Designing a minibinder against a DUF309 domain protein

The site on this DUF309 domain-containing protein from Deinococcales poses a mixed chemical problem. Its helices present tryptophans and aliphatic side chains among histidines, acids and bases, so a binder must cover greasy surface while accommodating the polar groups beside it.

Target: MRSDLQEGAALFNAGLWWEAHEAWEGPWMSAQGQERQFIQGLILLAAALHKRWHHGSLTSRNFEKALTKLADVPEVYRGINVARLREEVRLALNTEGMHPQIPLPSA

Starting binder, 88 residues: SAIQWLLDPRAREGFSSPSAYADFVFDAALEAADERFRRARSRRRRRIWRNLYKKVRRFRRIAESKSSEERAQLAEQILDDFLVFLPQ

The two are predicted to dock like this:
């Protein structure tokens, strides 16, 4: 995982999803191709979780858009199991207190 | 308001170019955020709309140096953010 994505991943793993969303926007703007689609997918996953749990909405439009962005990304991308992450987020949208985890490298 | 129908993912199909779409979205989003800021009844709500207004202005500035398709992608991200804070 790019070092500039790691702050957002730590925030995401801690359940600070809007903060993760904001932290990933800069890297997203500088990324191209498949990596750009991957980062945009992460941003949308965080947006979906934030809306679900901090604004009380049951809609999943941000999640559906995330799935579209991630559809062309390999199932495992740069050592991250994207397919597993998508399913963890799906479960977390329906389960209060669940925080999906993006693996971070050891310090 | 114009922002509501723009939230339909097919709304982009009605525009002659990605840049025309993006320009319209940025203008509609600025207007919507400003209106919601003025009507908000809590500090928390006003802060949400103020932050979103600032973000739309920032994205519009960034879009000036981007390709037509990238401008549309920036505009779509703004709409995705609005989806987070608008009622269902």
């Amino acid at each position: 995982m790019r070092s500039d994505l790691q702050e957002g991943a730590a925030l995401f793993n801690a359940g600070l999803w809007w903060e993760a969303h904001e932290a990933w926007e800069g890297p997203w703007m500088s990324a191209q191709g498949q990596e750009r689609q991957f980062i945009q997918g992460l941003i949308l996953l965080a947006a979906a979780l934030h809306k679900r749990w901090h604004h009380g909405s049951l809609t999943s439009r941000n999640f559906e858009k995330a799935l579209t962005k991630l559809a062309d990304v390999p199932e495992v991308y740069r050592g991250i199991n994207v397919a597993r992450l998508r399913e963890e987020v799906r479960l977390a949208l329906n389960t209060e207190g669940m925080h999906p985890q993006i693996p971070l490298p050891s310090a | 308001s114009a922002i509501q129908w723009l939230l339909d993912p097919r709304a982009r199909e009605g525009f002659s170019s990605p840049s025309a779409y993006a320009d319209f979205v940025f203008d509609a989003a600025l207007e919507a955020a400003d209106e919601r800021f003025r009507r908000a009844r809590s500090r928390r709500r006003r802060r949400i709309w103020r932050n979103l207004y600032k973000k739309v202005r920032r994205f519009r500035r960034i879009a000036e140096s981007k390709s037509s398709e990238e401008r549309a992608q920036l505009a779509e991200q703004i709409l995705d953010d609005f989806l987070v804070f608008l009622p269902q």

All structures and effects on binding here are estimates from a structure prediction model, not measurements. Each variant is built on and compared with the incumbent, the best design so far. Substitutions are always in the binder, and target residues are identified as such.

1. Q: Can K55R with L86V be regarded as beneficial for engaging the target? A: No, the pair is predicted to be highly detrimental, and the starting design remains the incumbent. K55, on helix 4, forms a salt bridge with target E25, while loop residue L86 only grazes target K51. The variant has no reliable pose. Arginine keeps the charge, so its bulkier tip may fit poorly, but the valine could equally be responsible.

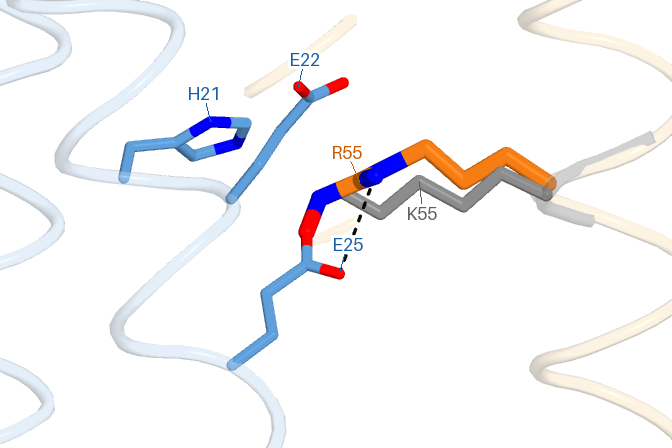
K55R near target H21, E22 and E25, with the old side chain gray, the new one orange and target residues blue. Dashes in these pictures mark polar contacts in a single prediction; the text follows the consensus of the predictions, so the two can differ.

2. Q: True or false: D81S with V84I would boost affinity. A: False; predicted affinity falls sharply. On helix 5, D81 rests against target W18 and hydrogen-bonds to target H21, despite lying near the like charge of target E25. Serine relieves that repulsion but scarcely reaches the histidine. V84 fits against target W18, A47 and K51, and isoleucine keeps only the first two. Either loss could matter, and a new salt bridge from binder E70 to target R36 does not make up the difference.

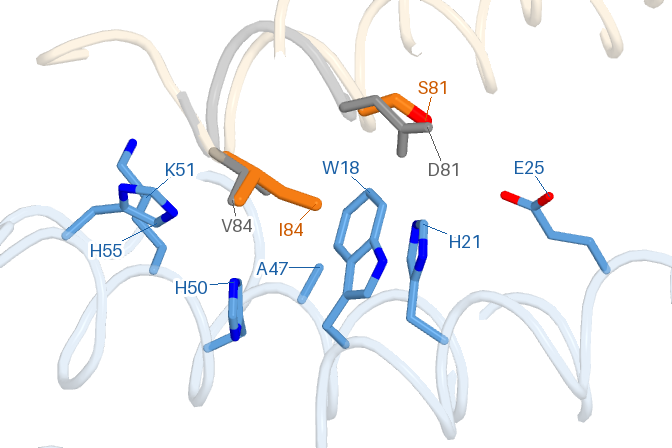
D81S and V84I with target W18, H21, E25, A47 and K51.

3. Q: Could you let me know whether K55N with F59Y is likely to hurt the interaction? A: Yes, it likely hurts badly, and the model cannot place the binder with confidence. Asparagine removes the charge that pairs with target E25. Tyrosine adds a hydroxyl where F59, also on helix 4, lies against target W28 and M29, a nonpolar surface that may offer it no partner.

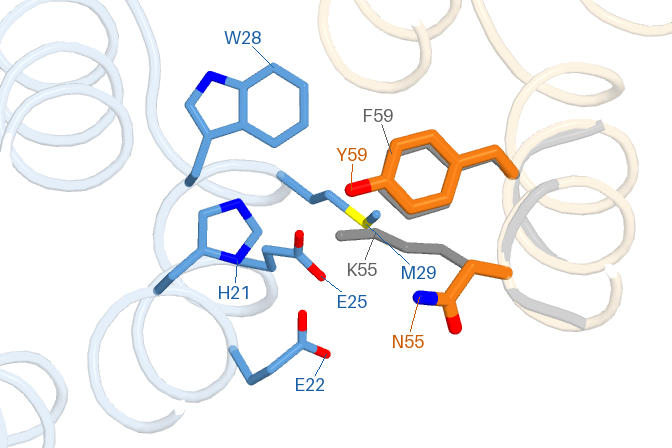
K55N and F59Y overlaid on the incumbent's pose, with target E25, W28 and M29.

4. Q: Can D80W with V84Q be regarded as beneficial? A: No, the predicted harm is large, and no dependable pose emerges. D80, on helix 5, lies against target L44, forms a salt bridge with target K65 and makes a backbone hydrogen bond with target N62. Tryptophan replaces its charge with bulk, while glutamine puts a polar amide in valine's largely nonpolar niche. Both are plausible causes.

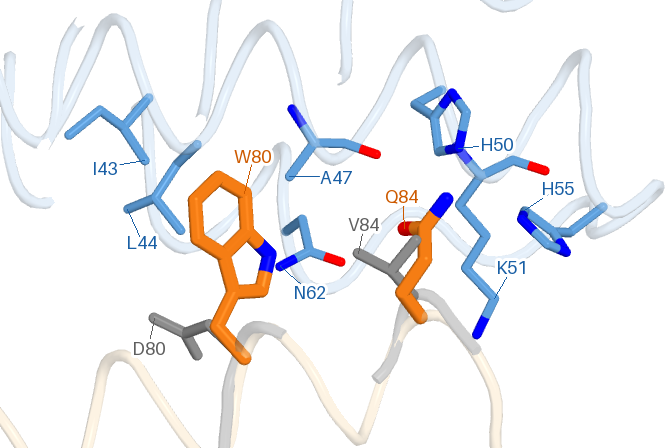
D80W and V84Q overlaid on the incumbent's pose, with target L44, A47, K51 and N62.

5. Q: True or false: R44V with Q73N would raise affinity. A: False; predicted affinity stays about level, so the incumbent stands. R44, on helix 4, only brushes target H54 and H55, leaving valine little to lose. Shortening Q73 on helix 5 costs its hydrogen bond to target R36, but binder E70 gains a salt bridge to that arginine, perhaps compensating. Binder F59 also leaves target W28, and binder Q77 loses its hydrogen bond to target H21, evidently at little net cost.

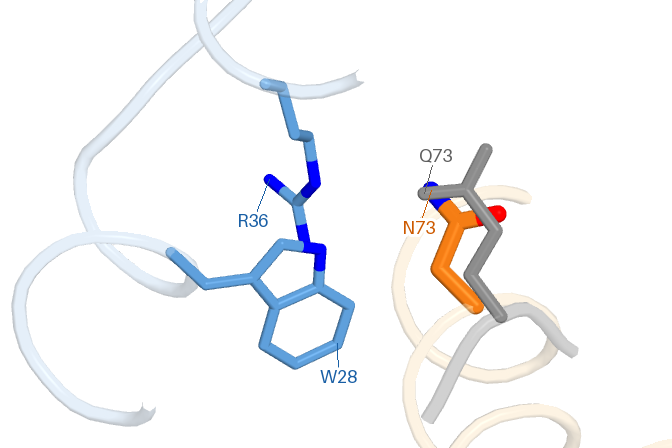
Q73N with target W28 and R36.

6. Q: Is L7A with Q77D likely to hurt the interaction? A: Yes, severely, according to a prediction that finds no trustworthy pose. L7, on helix 1, makes a backbone hydrogen bond with target R61, which alanine could in principle keep. Q77, on helix 5, lies on target W28 and hydrogen-bonds to target H21. A short, charged aspartate probably suits that aromatic surface poorly, though its effect is not isolated.

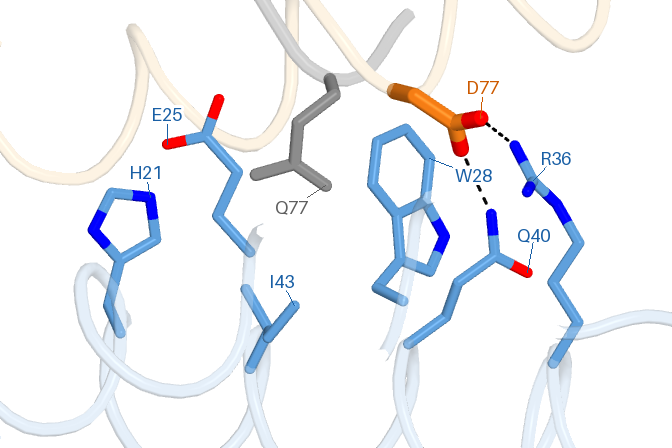
Q77D with target H21, E25, W28, Q40 and I43.

7. Q: Can D81E with Q88K be regarded as beneficial? A: No, it is computed to be strongly detrimental. Glutamate retains the aspartate's contacts with target W18 and H21, along with its closeness to target E25. Terminal Q88 rests on target T59, whereas lysine merely skims target K51, S57 and R61, and binder L7 loses its bond to that arginine. Charge repulsion at the tail or the longer acid could be at fault; the contacts do not settle it.

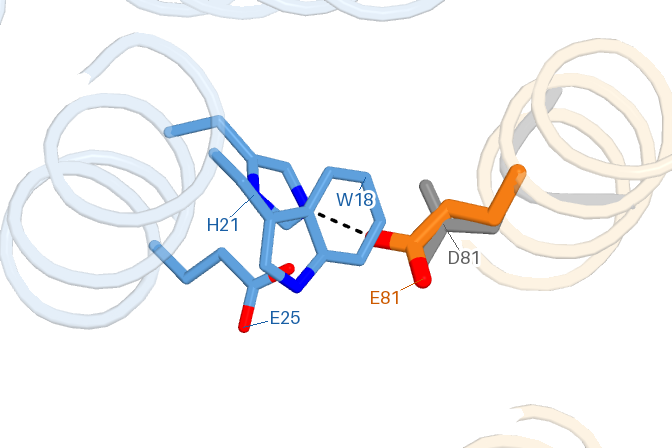
D81E with target W18, H21 and E25.

8. Q: True or false: E70D with L83R would boost affinity. A: True, predicted affinity goes up, and this variant becomes the incumbent. Both positions are on helix 5. E70 hardly reaches target R36, but the aspartate forms a salt bridge with it. R83 preserves leucine's backbone hydrogen bond with target K51 and its packing against target R61, then adds packing and a hydrogen bond with target N62. Together the gains apparently outweigh placing a positive charge near target R61 and K65.

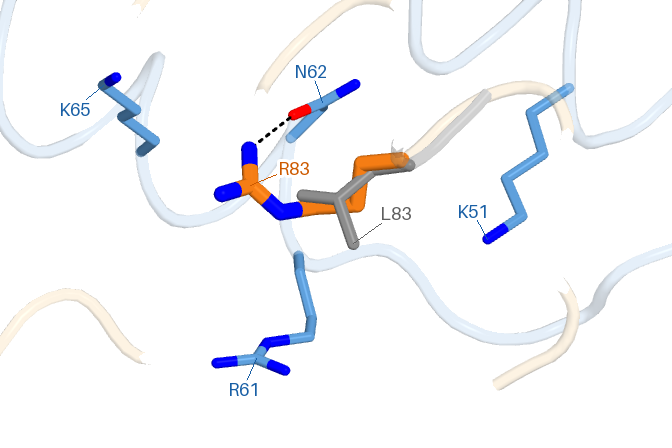
L83R with target K51, R61, N62 and K65.

9. Q: Could you say whether D81I with V84A is likely to hurt the interaction? A: Yes, it is expected to hurt greatly, and the pose becomes uncertain. Isoleucine cannot supply the hydrogen bond to target H21, and alanine would fill less of the space among target W18, A47 and K51. Removing the acid beside target E25 again fails to help, at least when V84 changes too.

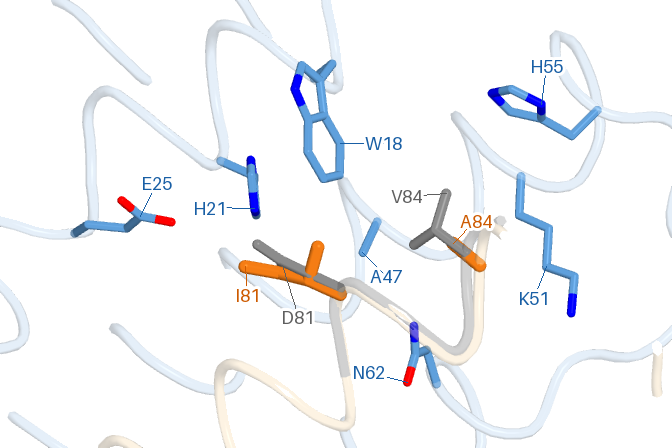
D81I and V84A overlaid on the incumbent's pose, with target W18, H21, E25, A47 and K51.

10. Q: Can L74I with Q77L be regarded as beneficial? A: Yes, it is predicted to be beneficial, and both substitutions join D70 and R83 in the new incumbent. On helix 5, I74 covers target W28 and M29 just as leucine does. Q77, which in the preceding incumbent already lacks its bond to target H21, packs only against target W28; leucine extends this to target Q40 and I43. Binder D80 gains a hydrogen bond to target Q40, while binder L7 loses its own to target R61. Fuller nonpolar coverage at 77 is the likeliest explanation.

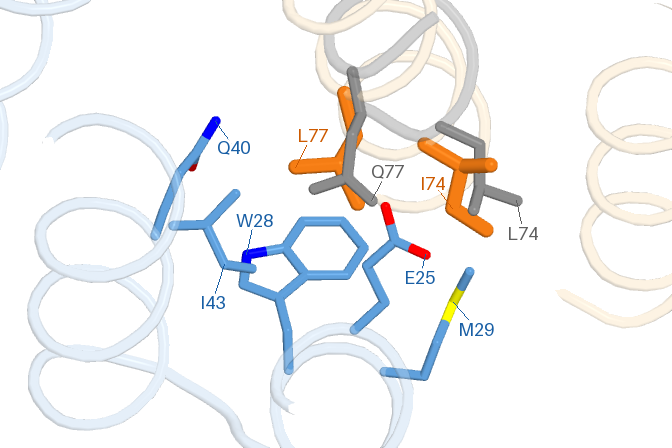
L74I and Q77L with target W28, M29, Q40 and I43.

11. Q: True or false: R45Q with D80A would increase affinity. A: False; affinity is predicted to go down. R45, on helix 4, gives up only a faint contact with target H55. Alanine at 80 keeps the backbone bond with target N62 but loses the hydrogen bond to target Q40, the packing against target L44 and the salt bridge with target K65. These losses probably dominate, despite new contacts from binder P9 to target R61 and K65.

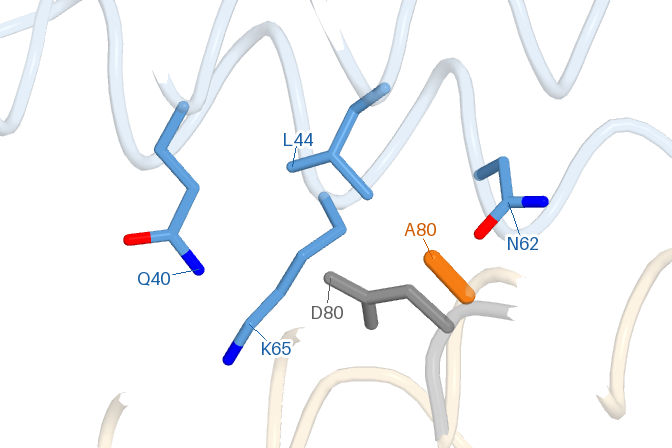
D80A with target Q40, L44, N62 and K65.

12. Q: Is D80N with Q88E likely to hurt the interaction? A: Yes, the model expects a steep decline. Asparagine is close to aspartate in size and still touches target L44, yet loses the bonds to target Q40 and K65. E88 gains salt bridges with target K51 and R61, and binder E76 gains one with target K65, while binder L77 slips off target Q40 and binder R83 off target R61. New ion pairs thus need not bring improvement, and the charge at 80 may matter more.

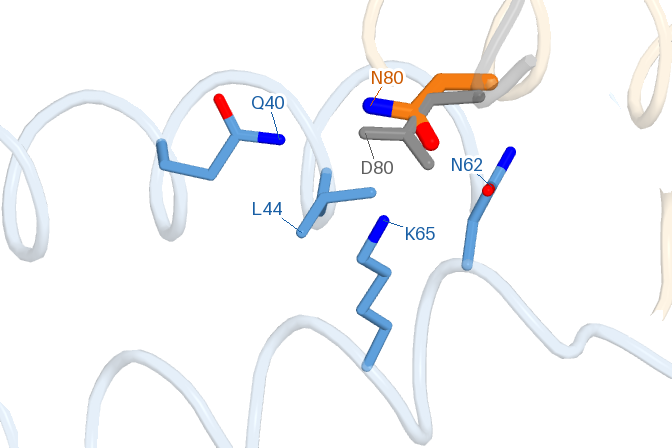
D80N with target Q40, L44, N62 and K65.

13. Q: Can R44H with D81E be regarded as beneficial? A: No, the prediction is that it is detrimental. In this incumbent R44 hydrogen-bonds to the backbone of target H54, and histidine makes no lasting contact. E81 stays against target W18 and near target E25, but here loses the bond to target H21. Both variants carrying D81E fare worse, which suggests, without isolating it, that the shorter acid fits better.

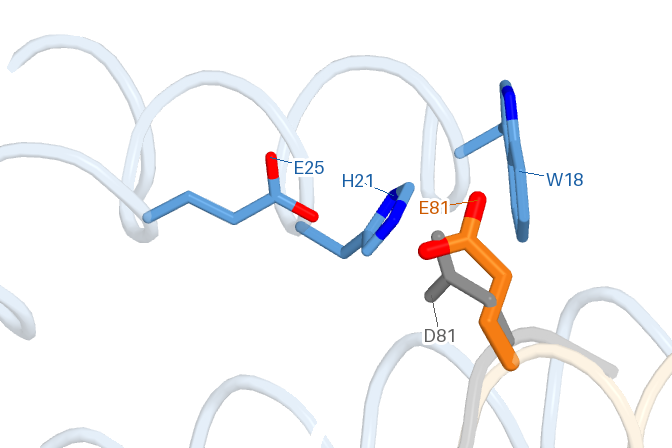
D81E with target W18, H21 and E25.

14. Q: True or false: E76W with F85T would boost affinity. A: False; computed affinity drops steeply, with no convincing pose. On helix 5, E76 is only marginally in touch with target K65, while F85 packs against target W18 and H55. Threonine may be too short to span those rings, or tryptophan may disturb the fit near the lysine.

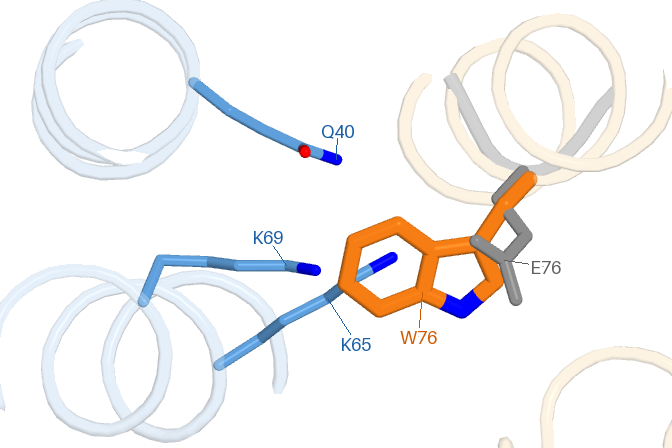
E76W overlaid on the incumbent's pose, with target Q40, K65 and K69.

15. Q: Could you tell me whether R45F with F85Q is likely to hurt the interaction? A: No, it probably stays about the same, and the incumbent is retained. F45 finds no stable partner. Q85 still lies against target W18 and replaces packing on target H55 with a hydrogen bond, so position 85 appears not to require an aromatic ring. Binder R44 also loses its bond to target H54, suggesting that this contact is dispensable.

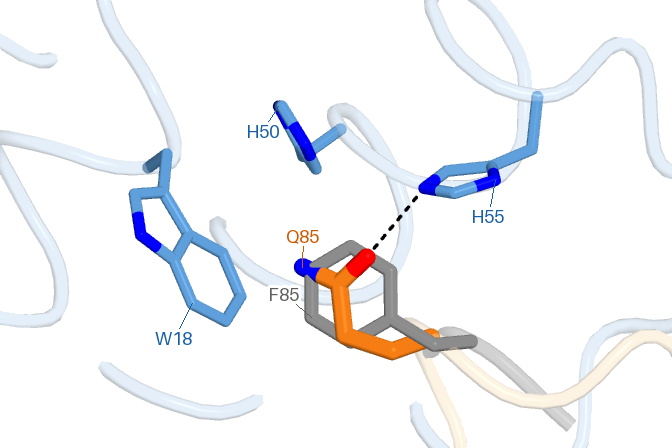
F85Q with target W18, H50 and H55.

16. Q: Can Q73K with L77N be regarded as beneficial? A: No, it is predicted to be very damaging, and no credible pose remains. Q73 lies on target W28 and hydrogen-bonds to target R36, which would tend to repel a lysine. Asparagine puts a short polar group where leucine covers target W28, Q40 and I43. Either mismatch could account for the result.

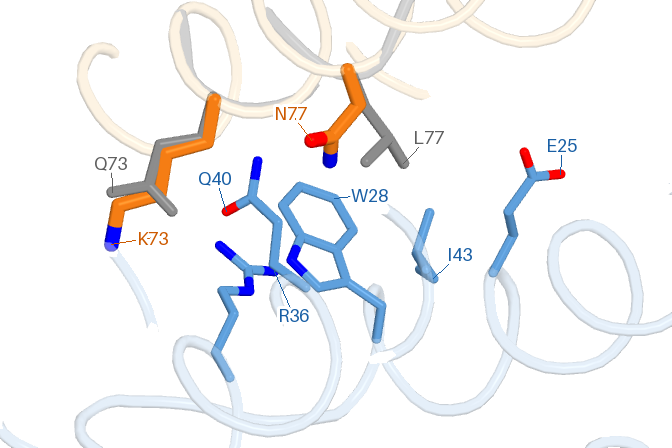
Q73K and L77N overlaid on the incumbent's pose, with target W28, R36, Q40 and I43.

17. Q: True or false: R44Y with L77Q would raise affinity. A: False; modelled affinity goes down. Tyrosine trades the bond to target H54 for packing against target H55. Restoring Q77 keeps contact with target W28 but abandons target Q40 and I43. Binder Q73 also leaves target W28, and binder D80 loses its bond to target Q40. Since the R44 bond seems expendable, this supports leucine at 77 as a source of the gain in variant 10.

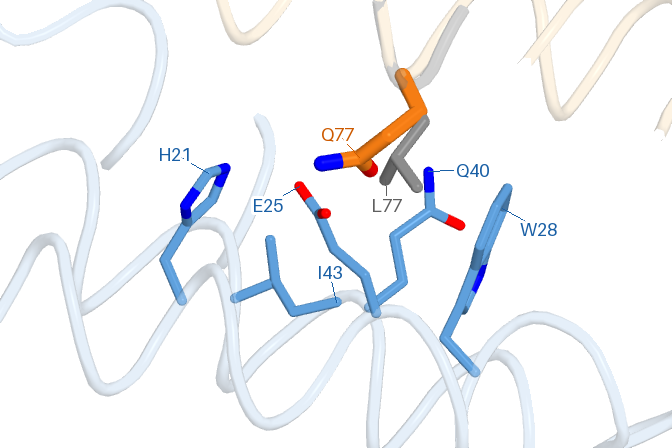
L77Q with target W28, Q40 and I43.

The best design is variant 10, which carries E70D, L74I, Q77L and L83R. It has a confidently modelled interface and is predicted to bind far better than the start.

Final binder: SAIQWLLDPRAREGFSSPSAYADFVFDAALEAADERFRRARSRRRRRIWRNLYKKVRRFRRIAESKSSEDRAQIAELILDDFRVFLPQ

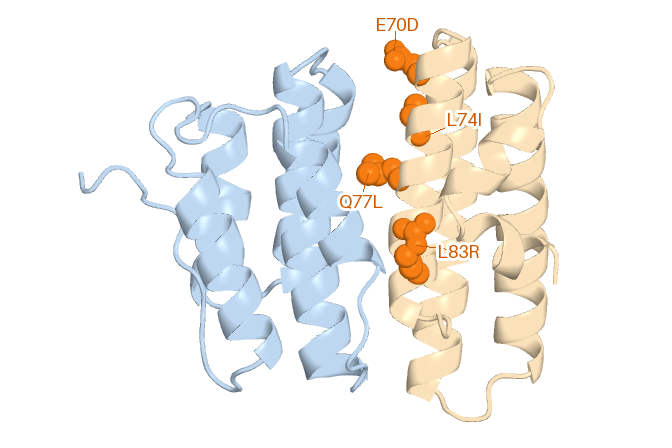
The whole final complex, with the target pale blue, the binder pale orange and side chains that differ from the start as orange spheres.

The predictions favor an interface carried mainly by helix 5, though paired substitutions leave each individual preference an inference. At its center they favor nonpolar side chains: leucine at 77 against target W28, Q40 and I43, isoleucine at 74 against target W28 and M29, and valine at 84 among target W18, A47 and K51. Around these they favor aspartates at 70 for target R36, at 80 for target K65 and Q40, and at 81 for target H21, with arginine at 83 reaching target N62. Position 85 accepts phenylalanine or glutamine against target W18 and H55. On helix 4, the best design keeps K55 paired with target E25 and F59 and I62 against target M29, while positions 44 and 45 appear to contribute little.

The predictions discourage polar or charged residues at 77, loss of the charge at 80, replacement of D81 or V84, and a positive charge at 73 beside target R36. Neither charge tried at terminal position 88 appears in an improved design, and extra salt bridges there do not seem to repay lost contacts along helix 5.